Mutating a nanobody against a nucleotidyltransferase domain protein

The starting design was a 122-residue nanobody modelled against a nucleotidyltransferase domain-containing protein from Eubacteriales. Its CDR3 loop lay along a target strand, while CDR1 and CDR2 faced a helix. All structures and changes in binding described here were computed, not measured.

Target sequence: MDTNVLNELVEGILDIFNTQVIRIVLYGSYAKGTNTSESDVDVALLLNGNLNERTEDKLPDLVVDLNLKYDKVFSVIDIDYAFFLMRK

Starting nanobody: EVQLQASGGGLVQAGGSLRLSCAASGSDVRFFESAWYRQSPGKERELVAKSSRGKTYLADSVKGRFTISNDAAKNTVDLQMNSLKPEDTAVYYCNALVADPGSPRFEYDRVWGQGTQVTVSS

Predicted complex (target, then binder):
Amino acid sequence: MDTNVLNELVEGILDIFNTQVIRIVLYGSYAKGTNTSESDVDVALLLNGNLNERTEDKLPDLVVDLNLKYDKVFSVIDIDYAFFLMRK
Amino acid sequence: EVQLQASGGGLVQAGGSLRLSCAASGSDVRFFESAWYRQSPGKERELVAKSSRGKTYLADSVKGRFTISNDAAKNTVDLQMNSLKPEDTAVYYCNALVADPGSPRFEYDRVWGQGTQVTVSS
């Protein structure tokens, strides 16, 4: 996969969430190298803290923009790190 | 697991210079985003400088005096601090979003370093 595309996604995420970003992980077929041109690009985003009203739409908007720019389907899921830590 | 180590702090006279370095543990660690923060007693930690893929940000209070750079040979992120003022006295922390280019997983982890004390006397 072109690392420039992934880097642009990561930069956009950092512009939105800044230090709330704890981890960004590519998973699914792209991570395993089993992807096709029609495969989704699956990304997990581990965040510290909750989204607020000003940031709720920014992640979907970023994803839509990148999907159009690169003719891809990015699938980004966000995980609350504080909630993750409180699980046993 | 990547760890960050900040170094280069110390006591310096006003008008002097210091160079802080932030080194990652392990080999071949790549900095995607790196930043320096500082915290004075009783105050919140504040962003001083940030670098992301060749783009840089400097807080207004340090523009023209501080420079953030990557040193690829040493695998460090450096903060050059010139024309230091007593108000620059703080514990300085590095923070980075790091990736190991040898990893088969494309994973970026945010890591904080331990602080290094900078004291600027008048």

Numbering is sequential along each chain, not by an antibody scheme, and residues belong to the nanobody unless assigned to the target. In CDR3, Phe106, Tyr108 and Arg110 formed backbone hydrogen bonds with target Leu26, Ile24 and Ile22, while Glu107 and Asp109 made salt bridges with target Arg23. On the helix, Phe32 of CDR1 rested against target Asn7, Val10, Glu11 and Leu14, and Arg53 of CDR2 paired with target Glu11.

The first mutant, Phe32→Ala + Ser52→Gly + Arg53→Lys + Tyr108→Val, decreased predicted affinity. It had no reliable pose, so its contacts were unknown. Stripping away the rings beside target Val10 probably cost hydrophobic packing, although no mutation could be blamed individually.

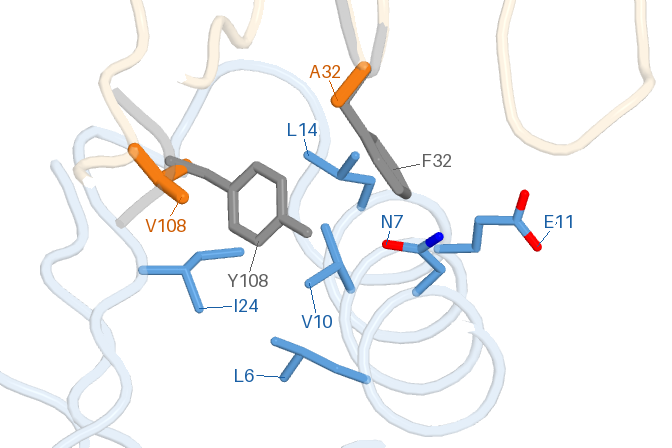
Tyr108→Val and Phe32→Ala are overlaid on the earlier pose, old side chains gray and new orange, with target Leu6, Asn7, Val10, Glu11, Leu14 and Ile24 blue. Dashes in these pictures mark polar contacts in a single prediction; the text follows the consensus of the predictions, so the two can differ.

Predicted affinity decreased with Lys50→Ala + Tyr108→Phe. Lys50 in CDR2 had no persistent contact, whereas Tyr108 hydrogen-bonded to target Asn7. Losing the tyrosine hydroxyl may have mattered in this setting, but the pose was uncertain and the lysine could also have contributed.

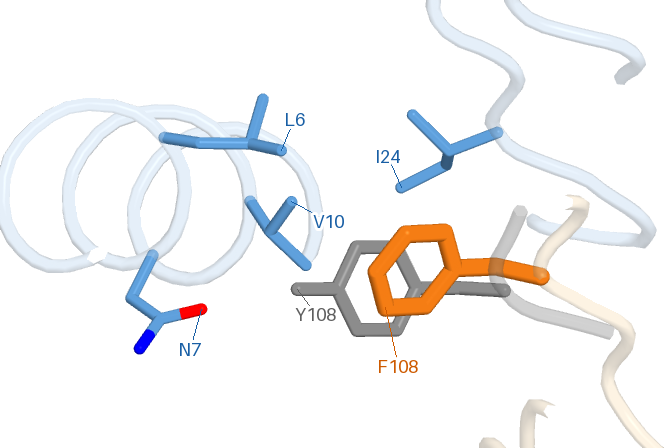
Tyr108→Phe is overlaid on the earlier pose beside target Asn7 and Val10.

Phe32→Tyr + Arg53→Trp decreased predicted affinity. No dependable pose emerged, but tryptophan lacks the charge that paired with target Glu11, and the added bulk may have crowded the helix.

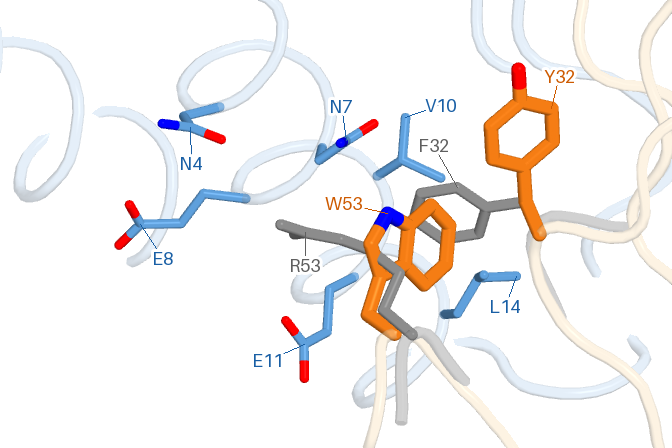
Arg53→Trp and Phe32→Tyr appear with target Asn7, Val10, Glu11 and Leu14.

With Ser52→Asp + Asp109→Tyr, predicted affinity stayed about the same, and neither mutation was kept. Ser52 in CDR2 had only grazed target Glu11. Tyrosine could not preserve the salt bridge to target Arg23, hinting that this bridge was dispensable, though the new contacts were unresolved.

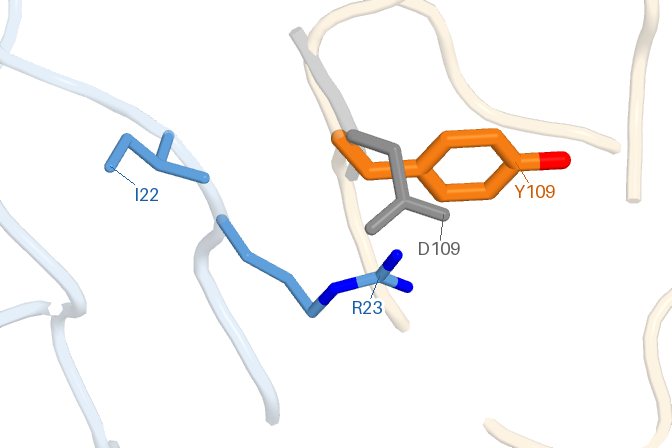
Asp109→Tyr is shown with target Ile22 and Arg23.

The mutant Phe32→Asn + Asp109→Pro showed decreased predicted affinity and could not be placed reliably. Asparagine offers little hydrophobic surface to target Val10 and Leu14, and proline may have distorted the paired CDR3 backbone.

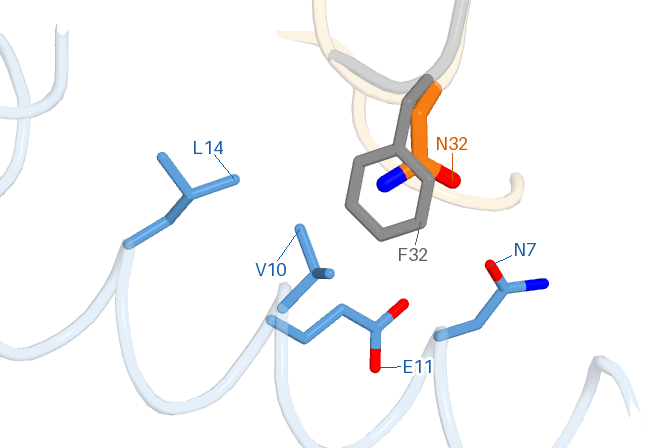
Phe32→Asn is superimposed on the earlier pose near target Val10 and Leu14.

Phe32→Ile + Arg110→Lys brought a decrease in predicted affinity. Arg110 had hydrogen-bonded to the backbone of target Asn18 and Val21. The new pose was uncertain, but lysine's amino group probably could not span that loop as arginine's broad guanidinium did, and isoleucine may have covered less of the helix.

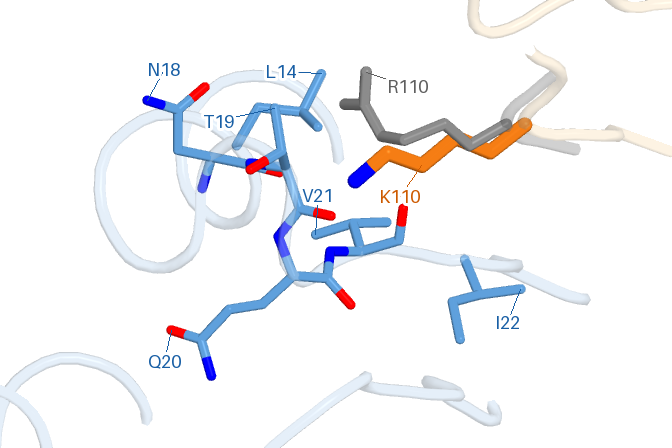
Arg110→Lys is overlaid on the earlier pose beside target Asn18, Thr19, Gln20 and Val21.

For Arg53→Leu + Arg110→Lys, predicted affinity decreased, again without a trustworthy pose. Besides altering the group that held the target loop, this mutant removed the charge facing target Glu11. Either change could have been responsible.

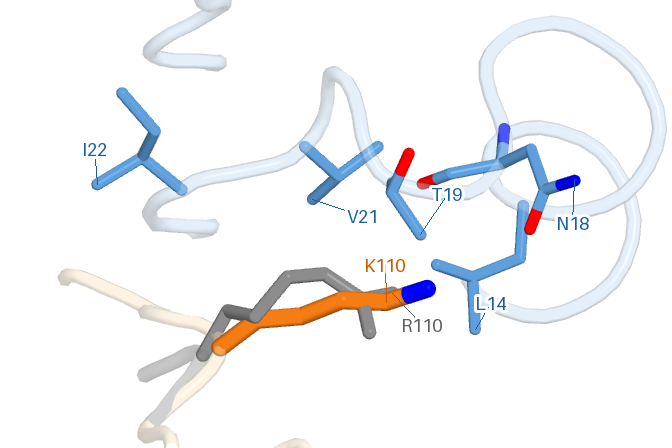
Arg110→Lys is superimposed on the earlier pose near target Asn18, Val21 and Ile22.

Pro104→Ala + Tyr108→Arg decreased predicted affinity. Pro104 in CDR3 had no lasting contact, so the likelier cause was replacing a ring with a charge beside nonpolar target Val10. The model settled on no pose to confirm this.

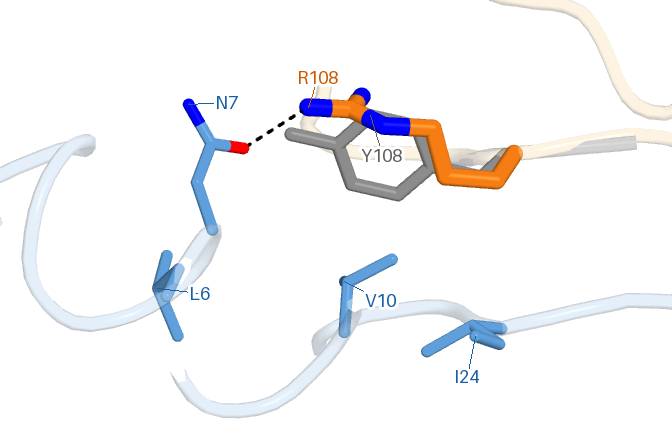
Tyr108→Arg appears with target Leu6, Asn7, Val10 and Ile24.

Gly54→Thr + Pro104→Asn increased predicted affinity and replaced the starting design as the running best. Where glycine had made no steady contact, Thr54 in CDR2 packed against target Glu11 and hydrogen-bonded to it, a natural role for a hydroxyl near a carboxylate. Asn104 stayed unengaged, making threonine the more plausible contributor. Elsewhere, Lys55 gained a salt bridge to target Asp15, and Glu107 lost its packing against target Arg23.

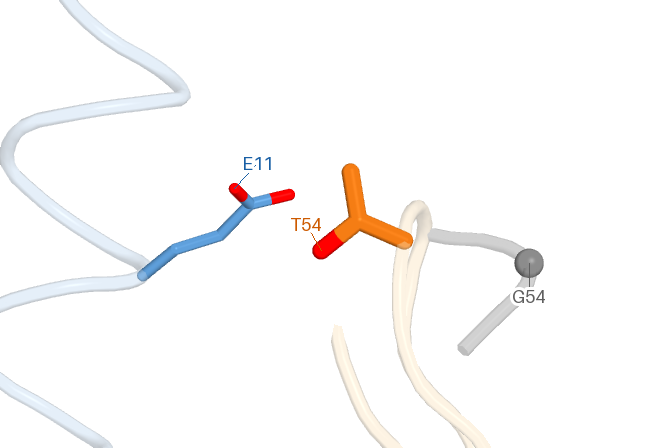
Gly54→Thr is shown with target Glu11, the old binder laid onto the new pose.

Thr54→Val + Asp109→Phe produced a large decrease in predicted affinity and an unresolved pose. Valine resembles threonine but has no hydroxyl for target Glu11, and phenylalanine has no charge for target Arg23. Giving up both polar interactions together may explain the drop.

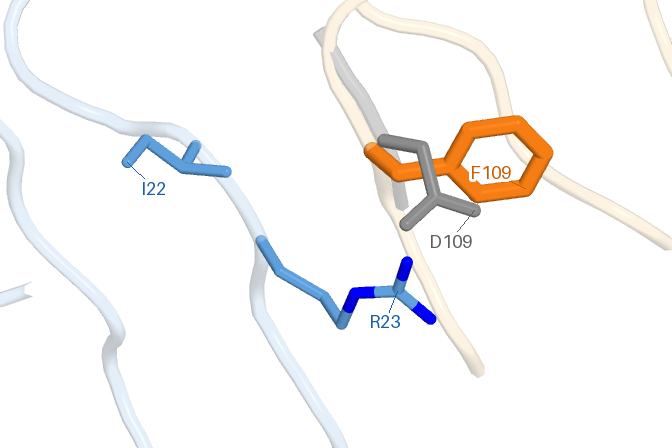
Asp109→Phe is drawn with target Ile22 and Arg23.

With Phe106→Ile + Glu107→Val, predicted affinity increased, and both mutations joined the running best. Ile106 kept the backbone bond and packing with target Leu26, though not the ring's contacts with target Leu6 and Val10. Val107 traded the salt bridge with target Arg23 for packing against it and still touched target Val25. Both new residues are β-branched and favor extended backbones, which may have steadied the strand pairing.

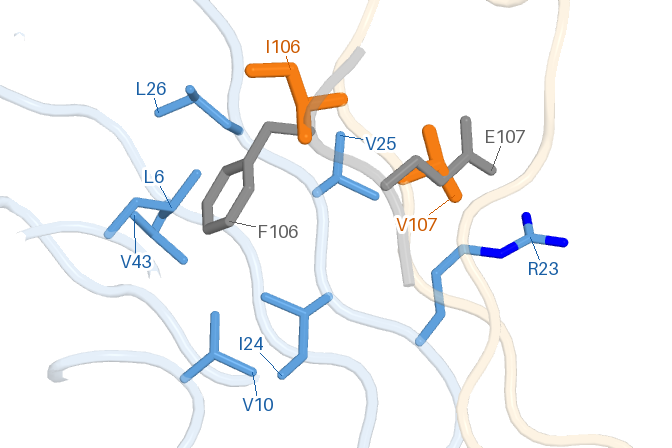
Phe106→Ile and Glu107→Val appear with target Leu6, Val10, Arg23, Val25 and Leu26.

Phe32→Trp + Tyr108→Phe decreased predicted affinity. Trp32 touched target Leu6 and Asn7 but abandoned target Val10, Glu11 and Leu14. Arg53 lost its salt bridge to target Glu11, although Ser52 gained a hydrogen bond there. Because Phe108 kept the tyrosine's contacts and added target Leu6, the oversized tryptophan was the likelier problem.

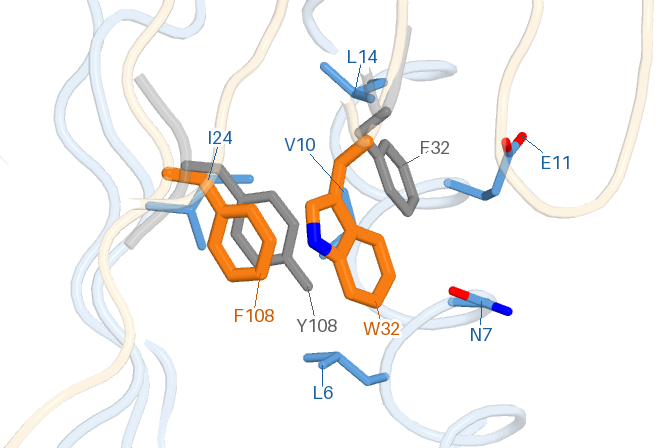
Tyr108→Phe and Phe32→Trp are shown with target Leu6, Asn7, Val10, Leu14 and Ile24.

After Arg53→Lys + Asp109→Glu, predicted affinity decreased sharply, even though both charges were conserved. Glu109 still paired with target Arg23, but Lys53 lost the packing against target Asn7 and merely brushed target Glu11. Arginine's reach and shape apparently supplied something that charge alone did not.

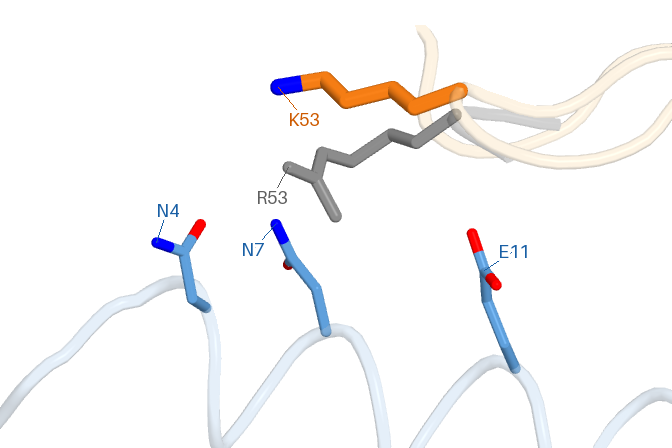
Arg53→Lys is drawn with target Asn4, Asn7 and Glu11.

Lys50→Leu + Tyr108→Gln greatly decreased predicted affinity. In the running best, Lys50 hydrogen-bonded to target Asn18, and Tyr108 lay against target Val10 and Ile24. No reliable pose was found, but leucine cannot make that side-chain bond, and polar glutamine probably suited the hydrophobic patch poorly.

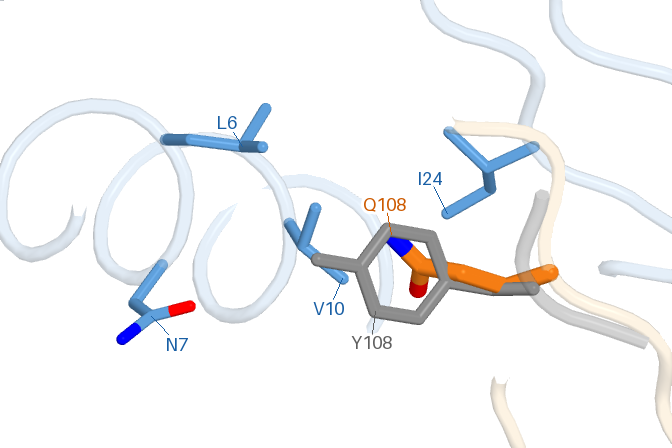
Tyr108→Gln is overlaid on the earlier pose beside target Val10 and Ile24.

Thr54→Val + Leu97→Thr + Arg105→Tyr + Tyr108→Trp left predicted affinity essentially unchanged and was not carried forward. In CDR3, Thr97 still touched target Leu14, Tyr105 added contact with target Tyr27, and Trp108 reached target Leu26. Tyr37 gained a hydrogen bond to target Asn18, and Lys50 a salt bridge to target Asp15. These gains may have offset the losses, which included the bonds from positions 53 and 54 to target Glu11.

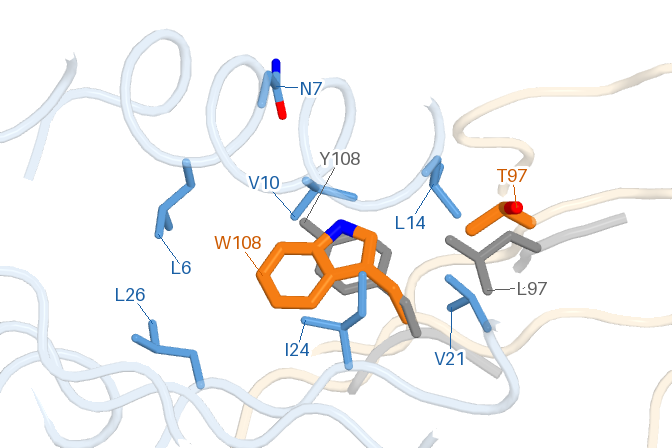
Tyr108→Trp and Leu97→Thr appear with target Val10, Leu14, Ile24 and Leu26.

Ser52→Thr + Leu97→Ile + Asp100→Gln + Tyr108→Phe greatly increased predicted affinity, and all were kept. Phe108 added target Leu6 to its packing against target Val10 and Ile24, a nonpolar setting suited to a ring without a hydroxyl. Thr54 gained a backbone hydrogen bond to target Glu11. Like their predecessors, Thr52 grazed target Glu11, Ile97 rested on target Leu14, and Gln100 in CDR3 made no steady contact. These modest differences did not fully explain so large a gain, and Phe108, present in earlier mutants that fared worse, could not take sole credit.

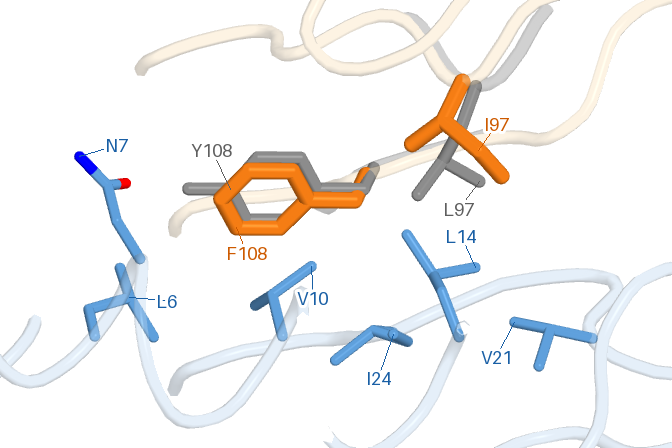
Tyr108→Phe and Leu97→Ile are shown with target Leu6, Val10, Leu14 and Ile24.

This mutant was the best overall, with a confidently modelled interface and predicted affinity far above that of the start. It carried Ser52→Thr + Gly54→Thr + Leu97→Ile + Asp100→Gln + Pro104→Asn + Phe106→Ile + Glu107→Val + Tyr108→Phe.

Final nanobody: EVQLQASGGGLVQAGGSLRLSCAASGSDVRFFESAWYRQSPGKERELVAKSTRTKTYLADSVKGRFTISNDAAKNTVDLQMNSLKPEDTAVYYCNAIVAQPGSNRIVFDRVWGQGTQVTVSS

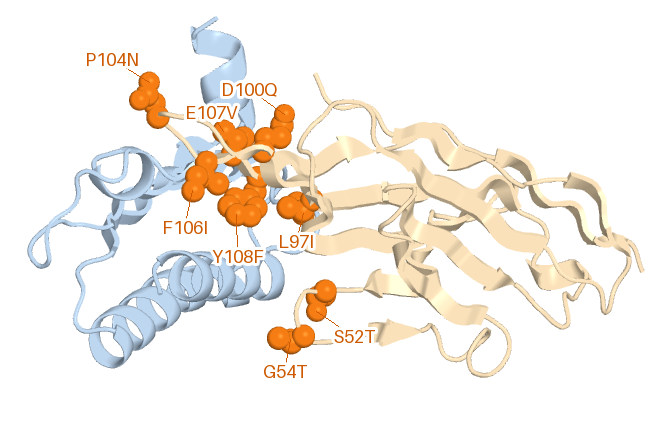
The final complex shows the target in pale blue, the binder in pale orange, and side chains that differ from the start as orange spheres.

The predictions favored a binder that paired its CDR3 backbone with the target strand through positions 106, 108 and 110. The preferred side chains there were β-branched and hydrophobic at 106 and 107, aromatic at 108 against target Leu6, Val10 and Ile24, and arginine at 110 for the target loop. Asp109 complemented target Arg23 but appeared less essential. Along the helix, they favored phenylalanine at 32, an aliphatic residue at 97 against target Leu14, and Arg53 and Thr54 converging on target Glu11.

The changes to avoid, by these predictions, were replacing Phe32, putting a nonaromatic residue at 108, introducing proline into the paired strand, and treating lysine as equivalent to arginine at 53 or 110. Because every mutant combined several mutations, each of these preferences remained an inference.